Q: What is the target, and where does the binder sit on it?

A: It is a bacterial 8-oxo-dGTP diphosphatase. The binder, a nanobody, occupies a site built from strands, loops and a stretch of helix, with both hydrophobic and charged side chains. All structures and changes in binding here are predictions, not measurements.

Q: The target sequence is: MPITVTAAVIIDENKRLFLAKRKKNDTLGGFWEFPGGKLEPGEKPDKCLEREIKEELDFEIRAKAPFNFSYFEYGNKKILLLAYLCEYISGEARALECDDFGFFEKNDIASSKMPIAPADVALLNEIIERGLIK

The starting nanobody, numbered sequentially rather than by an antibody scheme, is: QVQLQESGGGLVQAGGSLRLSCAASGINVSRLDNAWYRQTPGKQRERIAIITVNGTTNYVDSVKGRFTISRDDAKNTMYLQMNSLIPEDTAVYYCNLFMTVKVDEEEFWGRGTQVTVSS

Predicted structure:
Amino acid sequence: MPITVTAAVIIDENKRLFLAKRKKNDTLGGFWEFPGGKLEPGEKPDKCLEREIKEELDFEIRAKAPFNFSYFEYGNKKILLLAYLCEYISGEARALECDDFGFFEKNDIASSKMPIAPADVALLNEIIERGLIK
Amino acid sequence: QVQLQESGGGLVQAGGSLRLSCAASGINVSRLDNAWYRQTPGKQRERIAIITVNGTTNYVDSVKGRFTISRDDAKNTMYLQMNSLIPEDTAVYYCNLFMTVKVDEEEFWGRGTQVTVSS
């Protein structure tokens, strides 16, 4: 059985992508990722994302539509990543469970100072290839 | 059972080079993120180089341009090439294999190898 995880694709009115920086002491400390988390038993992906974003960032979103999914192996684990297009609703983001966050353009993300968590690289590449951010 | 064995440490004069190796068994290095850490007495262990499962490399500023992380999937071994060594590089060096997806984490550590750089 694959581990099912969710990712929120949040793009602002300026075509910038929301990313969060993992805490320095975590195993991928200093890497940037899409906010999201692991599906709980019986939980729907849209509710998972709304819960996780509120917990991590104190930020209100609505998962609007599926964006994509990907399946991959990482170590001895099988991962199913479910990505949703999300809309900002309200709140001011706060770094409750991360070291930093923000909205970024392609050039910011391409910087060697902004390494992307490996599990999220394929999703990021698709967003860029589809021209969804500047 | 996953086991990691570092080798290649030792004493070297400033300006010299060393190549550290980390042989793995019980898991494939190619399926994980691979990292080298170092630790000096009285300080916390510091990640200095990483090569991700996707092949992306990243280095801390203090070693950038001098150290190169790599792996050989056929030998199930990762490497750290260390050039232009300075006395401040003296430390115990650890190899680390890991994966992280959101809150799920798994990691494995070697026992460490001493590198001593004399002036």

Is L32V predicted to make this nanobody a weaker binder?

A: No, it is predicted to be stronger, and becomes the baseline. In CDR1, L32 rests against target G75, whereas valine only grazes Y74 and G75. Elsewhere, binder N54 gains a hydrogen bond to the target's P118 backbone, M99 reaches target G75, and E106 forms a salt bridge with target K77. The shorter side chain may let neighbouring loops settle closer.

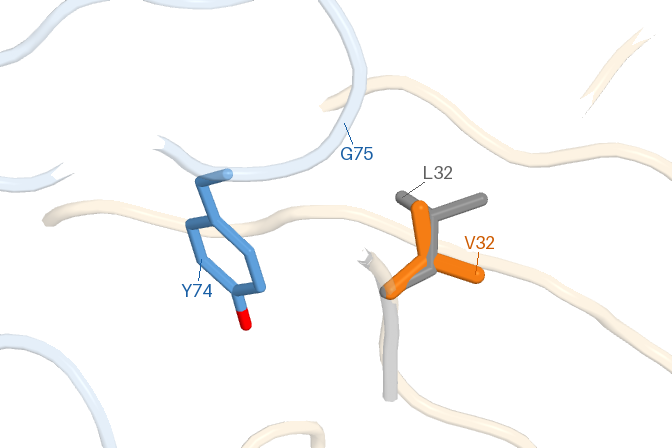
L32V is shown with the old side chain gray, the new one orange, and target Y74 and G75 blue. Throughout, dashed lines are the polar contacts of just the one model drawn; the discussion ignores those that don't recur across predictions.

Q: Would one expect N54G+F98W+V101I to bind less well than the baseline?

A: Yes, much weaker binding is predicted. In the baseline, CDR2's N54 bonds to target P118, while in CDR3, F98 lies against target T27 and L28, and V101 sits among target V5, Y74, I79 and A119. The variant cannot be placed reliably, so no new contacts explain the loss.

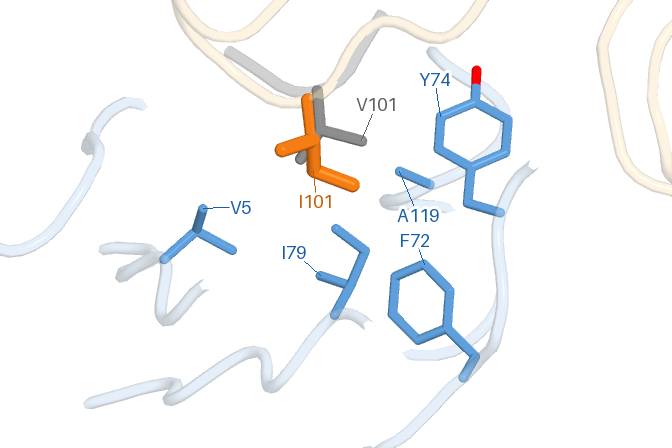
V101I is shown with target V5, F72, Y74, I79 and A119.

Q: Would you expect D33H+T100A+E107W to help the binder engage?

A: No, it should hinder engagement severely. Binder D33 and T100 hydrogen-bond to target Y74, and T100 also to target T27. Histidine instead leans on target L28 and P118, and alanine keeps only packing. W107 adds contact with target D26 and T27, apparently too little to offset the lost bonds.

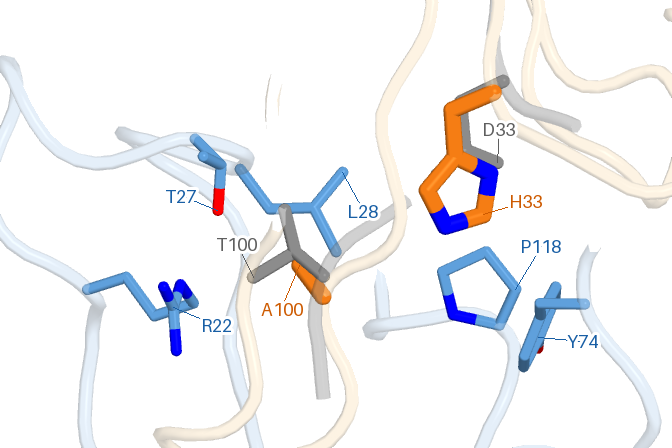
T100A and D33H are shown with target R22, T27, L28, Y74 and P118.

Q: Does M99L weaken predicted binding?

A: Yes, predicted binding is weaker. This CDR3 methionine lies along target Y74, G75 and K77, and leucine loses G75. A shorter, branched side chain probably covers that surface less well.

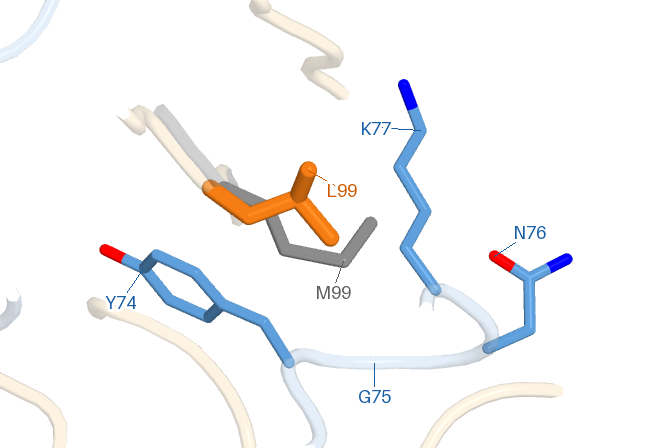
M99L is shown with target Y74, G75, N76 and K77.

Q: Would one anticipate poorer predicted binding from M99W+T100D+D104V?

A: No, better binding is expected, and this design becomes the baseline. Tryptophan keeps methionine's contacts and adds target I3. D100 retains the hydrogen bond to target T27 and gains a salt bridge with R22. V104 gives up salt bridges to target K38 and K77 and touches T27, but binder E105 takes over K38. Binder K102 also switches from target D120 to E33. Broader packing and the new pairing with R22 plausibly help, though no substitution is isolated.

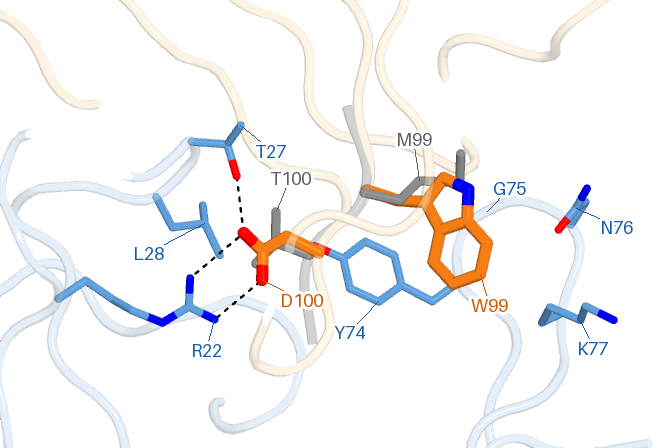
M99W and T100D are shown with target R22, T27, L28, Y74, G75 and K77.

Q: Would you expect D33N+N58V+V103G to help?

A: Yes, it should help, and all three carry into the new baseline. In CDR2, V58 adds target F31 to the existing P115 contact, a nonpolar patch that suits valine. N33 loses the hydrogen bond to target Y74, and position 103 remains at the margin. Binder R31 lets go of target E73 and G75, while W99 gains target I79 and V101 gains target F72 and A119. CDR3 may be seating better, but the credit cannot be divided.

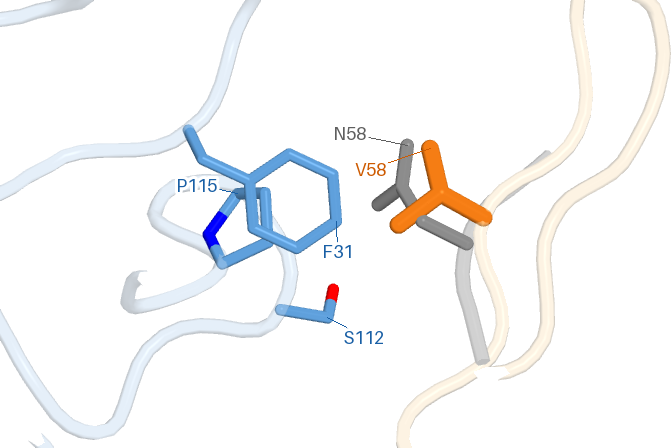
N58V is shown with target F31, S112 and P115.

Q: Is N33D+V58N+W99I expected to make a weaker binder?

A: Yes, it is predicted to. D33 recovers its bond to target Y74, but N58 loses target P115 and I99 misses target I79. The restored polar contact seems not to repay the lost hydrophobic packing.

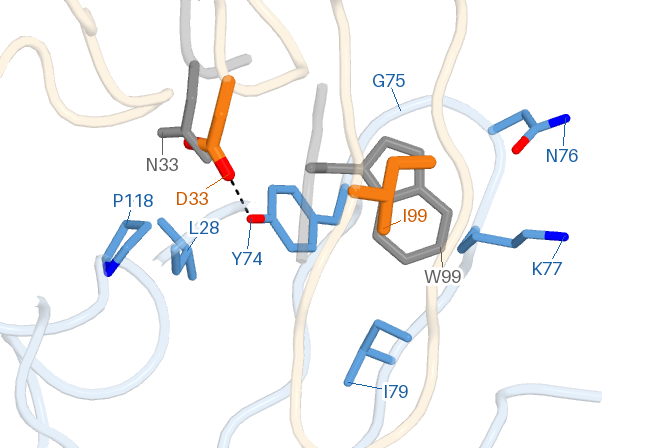
W99I and N33D are shown with target L28, Y74, K77, I79 and P118.

Q: Would one expect N33A+T52M+V101L to bind less well?

A: Yes, far weaker binding is expected. In the baseline, T52 of CDR2 fits against target F31 and P118, V101 is surrounded by hydrophobic residues, and N33 hardly participates. Larger side chains might crowd the first two sites, but there is no dependable model of this complex to confirm that.

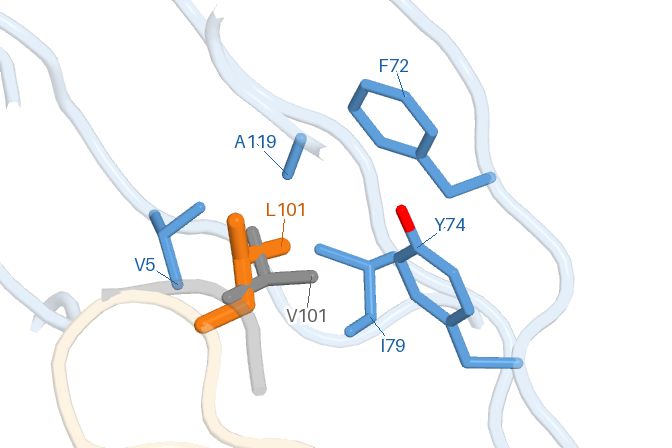
V101L is shown with target V5, F72, Y74, I79 and A119.

Q: Would you expect G103L to improve engagement?

A: No, predicted engagement seems unaffected, so the baseline keeps glycine. Glycine skims target R22, while leucine lies against R22 and D26. Binder N54 gains target V121, but V101 loses target Y74, so the changes may cancel.

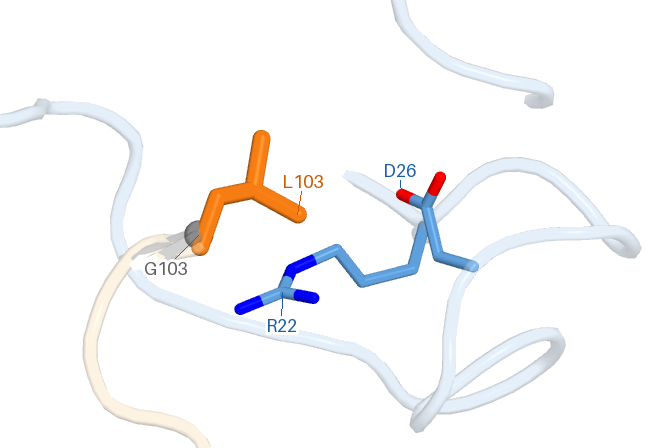
G103L is shown with target R22 and D26.

Q: Is R31F+W99F+V101F predicted to weaken the binder?

A: Yes, it is computed to be far weaker. Position 31 stays peripheral, and F99 loses target I79. F101 keeps valine's partners and adds target V5, L81 and D120. More contact need not mean a better fit: the ring may intrude where binder K102 meets those same residues.

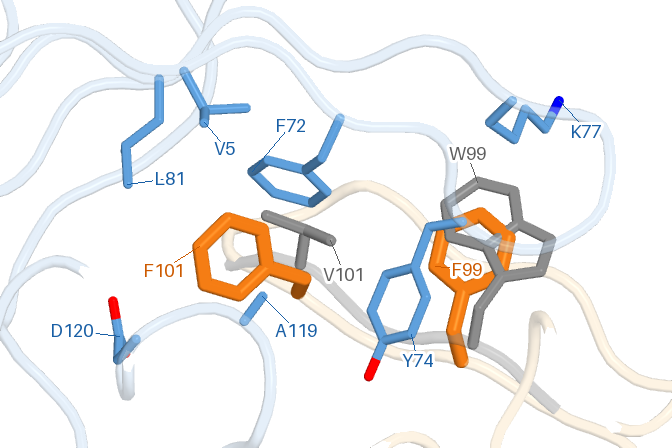
V101F and W99F are shown with target V5, F72, Y74, K77, L81, A119 and D120.

Q: Would the R31K variant be expected to bind less well than the baseline?

A: No, comparable binding is predicted, and the baseline stands. Both CDR1 side chains are positive and only brush target Y74. Binder V101 loses its own contact with that tyrosine at no evident cost.

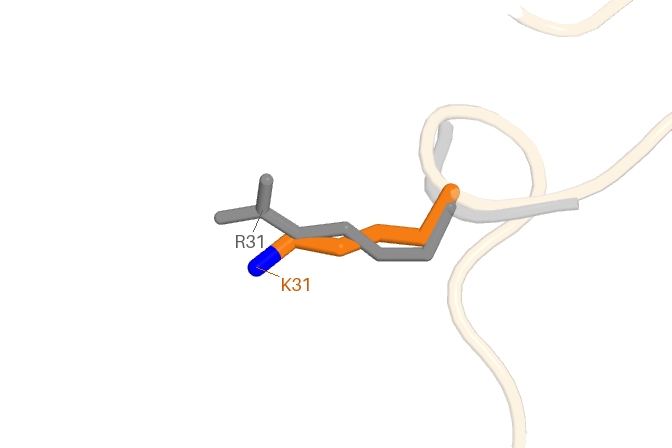
R31K is shown with no target residue near enough to draw.

Q: Would you expect G55D to help?

A: No, engagement looks unchanged in the prediction, and it is not kept. Neither residue at this CDR2 position makes lasting contact with the target, although neighbouring N54 picks up target V121.

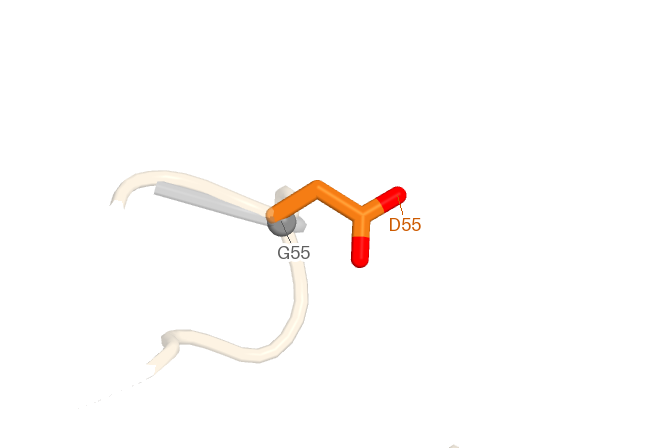
G55D is shown with no target residue near enough to draw.

Q: Is T52I+D100F+V104P expected to make a weaker binder?

A: Yes, a much weaker one is predicted. Phenylalanine cannot replace D100's salt bridge to target R22, isoleucine adds bulk beside target F31 and P118, and proline could distort CDR3 where V104 meets target I3 and K38. These are inferences, since the variant's position on the target is uncertain.

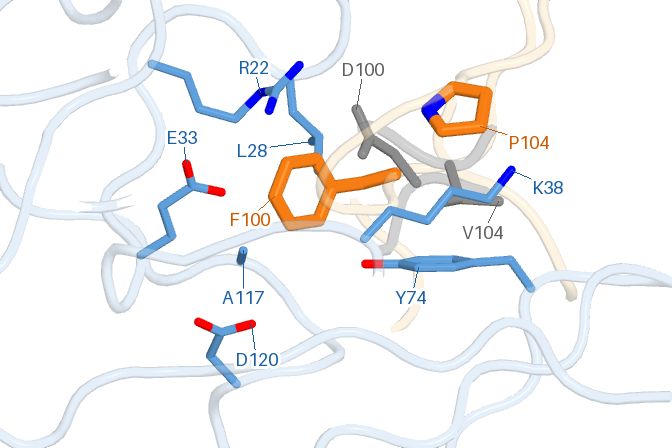
D100F and V104P are shown with target R22, L28, E33, K38, Y74 and D120.

Q: Would one anticipate T52I+V53F+D100T falling short of the baseline?

A: Yes, far poorer binding is predicted. I52 keeps threonine's partners and F53 reaches target P118 more fully, but T100 loses both the salt bridge to target R22 and the hydrogen bond to T27. Binder R47 also loses its bond to target T27, and V58 leaves target F31. Lost charge pairing and a bulkier CDR2 could both contribute.

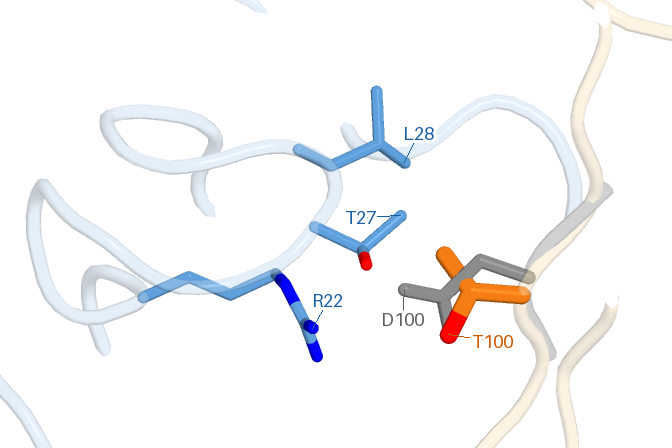
D100T is shown with target R22, T27 and L28.

Q: Would you expect D100Y+K102R+E106H to aid engagement?

A: No, it should hinder it. Y100 hydrogen-bonds to target R22 without aspartate's charge. R102 preserves lysine's salt bridges to target E33 and D120 and adds a bond to the T6 backbone. Position 106 loses its faint contact with target K77. The missing salt bridge at 100 is a plausible cause, though not an isolated one.

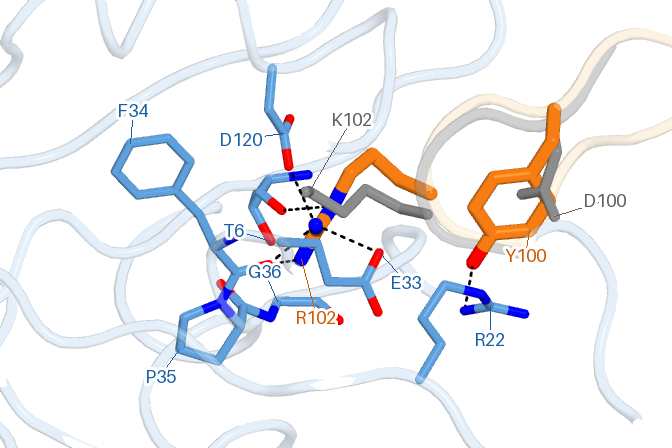
K102R and D100Y are shown with target T6, R22, E33, F34 and D120.

Q: Does R31S+V58I+V101T weaken predicted binding?

A: Yes, modelled binding is weaker. S31 remains at the edge, and I58 keeps target F31 and P115. T101 hydrogen-bonds to target Y74 but no longer packs against it or F72. Threonine is about valine's size, which suggests that this pocket disfavors polarity.

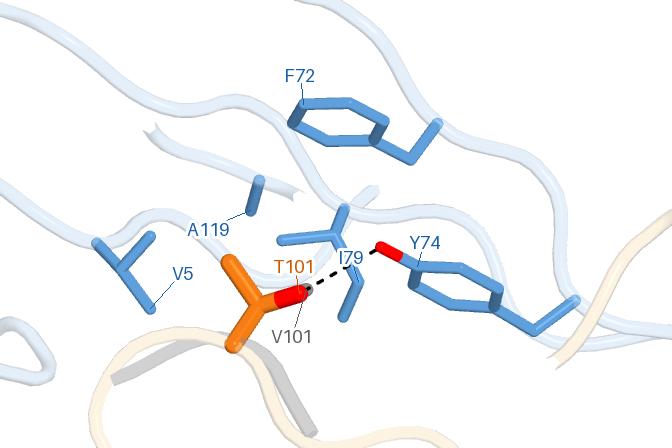
V101T is shown with target V5, F72, Y74, I79 and A119.

Q: Would one expect T52F+W99F+D100H to bind less well?

A: Yes, weaker binding is predicted. F52 adds target L28, and F99 keeps tryptophan's partners. H100 hydrogen-bonds to target R22 and E33 but forms no salt bridge. Binder N54 and V58 lose target P118 and F31, respectively, perhaps displaced by the ring at 52.

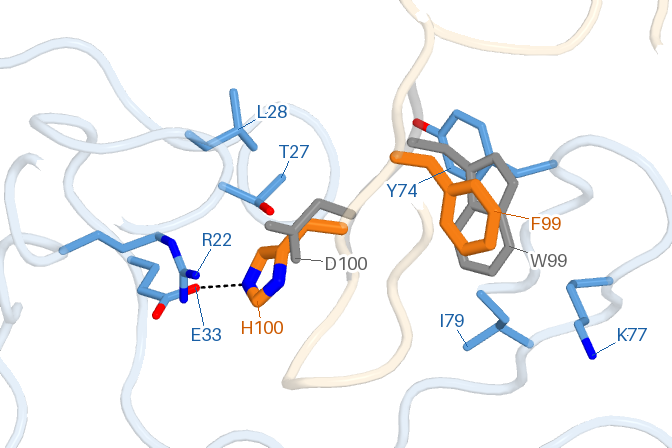
D100H and W99F are shown with target R22, T27, E33, Y74, K77 and I79.

Q: Would you expect N33P+G103T+E107Q to help?

A: No, it should hinder engagement. Positions 33 and 103 stay marginal, and Q107 touches target T27 as glutamate does. Binder N54 and V101 lose target P118 and Y74, respectively, but the contacts give no clear explanation.

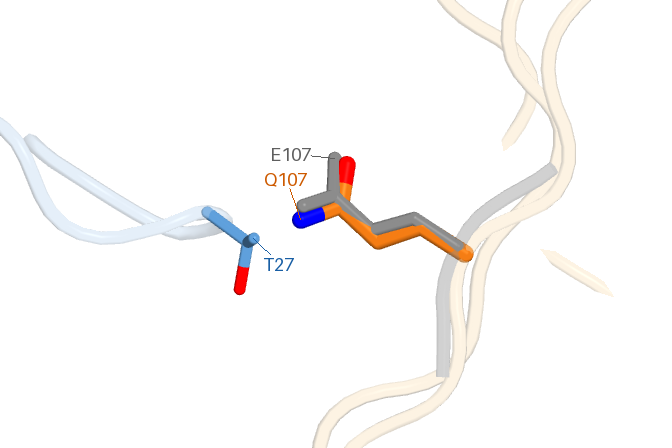
E107Q is shown with target T27.

Q: Which design comes out best overall?

A: It is L32V+D33N+N58V+M99W+T100D+V103G+D104V, predicted to bind far better than the starting nanobody, with a confidently modelled interface.

Its sequence is: QVQLQESGGGLVQAGGSLRLSCAASGINVSRVNNAWYRQTPGKQRERIAIITVNGTTVYVDSVKGRFTISRDDAKNTMYLQMNSLIPEDTAVYYCNLFWDVKGVEEEFWGRGTQVTVSS

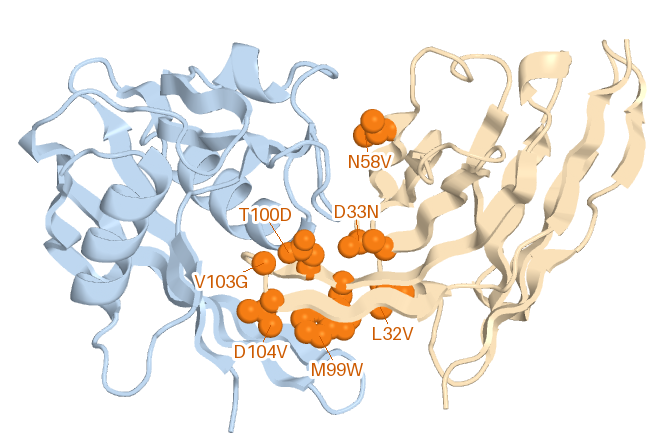
The whole complex is shown with the target pale blue, the binder pale orange, and side chains that differ from the start as orange spheres.

Q: What does this target want from a binder?

A: The predictions favor a CDR3 that combines hydrophobic fit with charge pairing. That means a broad tryptophan at 99 against target Y74, K77 and I79, an aspartate at 100 for target R22 and T27, and a small nonpolar valine at 101 among target F72, Y74, I79 and A119. A positive side chain at 102 reaches target E33 and D120.

Around this core, binder F98 covers target T27 and L28, and framework R47 bonds to that loop's backbone. Binder I50, a compact T52 and a nonpolar V58 gather around target F31. Valine is favored over leucine at binder position 32, while the single substitutions at 31, 55 and 103 make little difference.

The predictions argue against leucine at 99, removing the charge at 100, enlarging 52 or 101, and making 101 polar. Only the first of these rests on a single substitution. The others are patterns from combined changes and deserve more caution.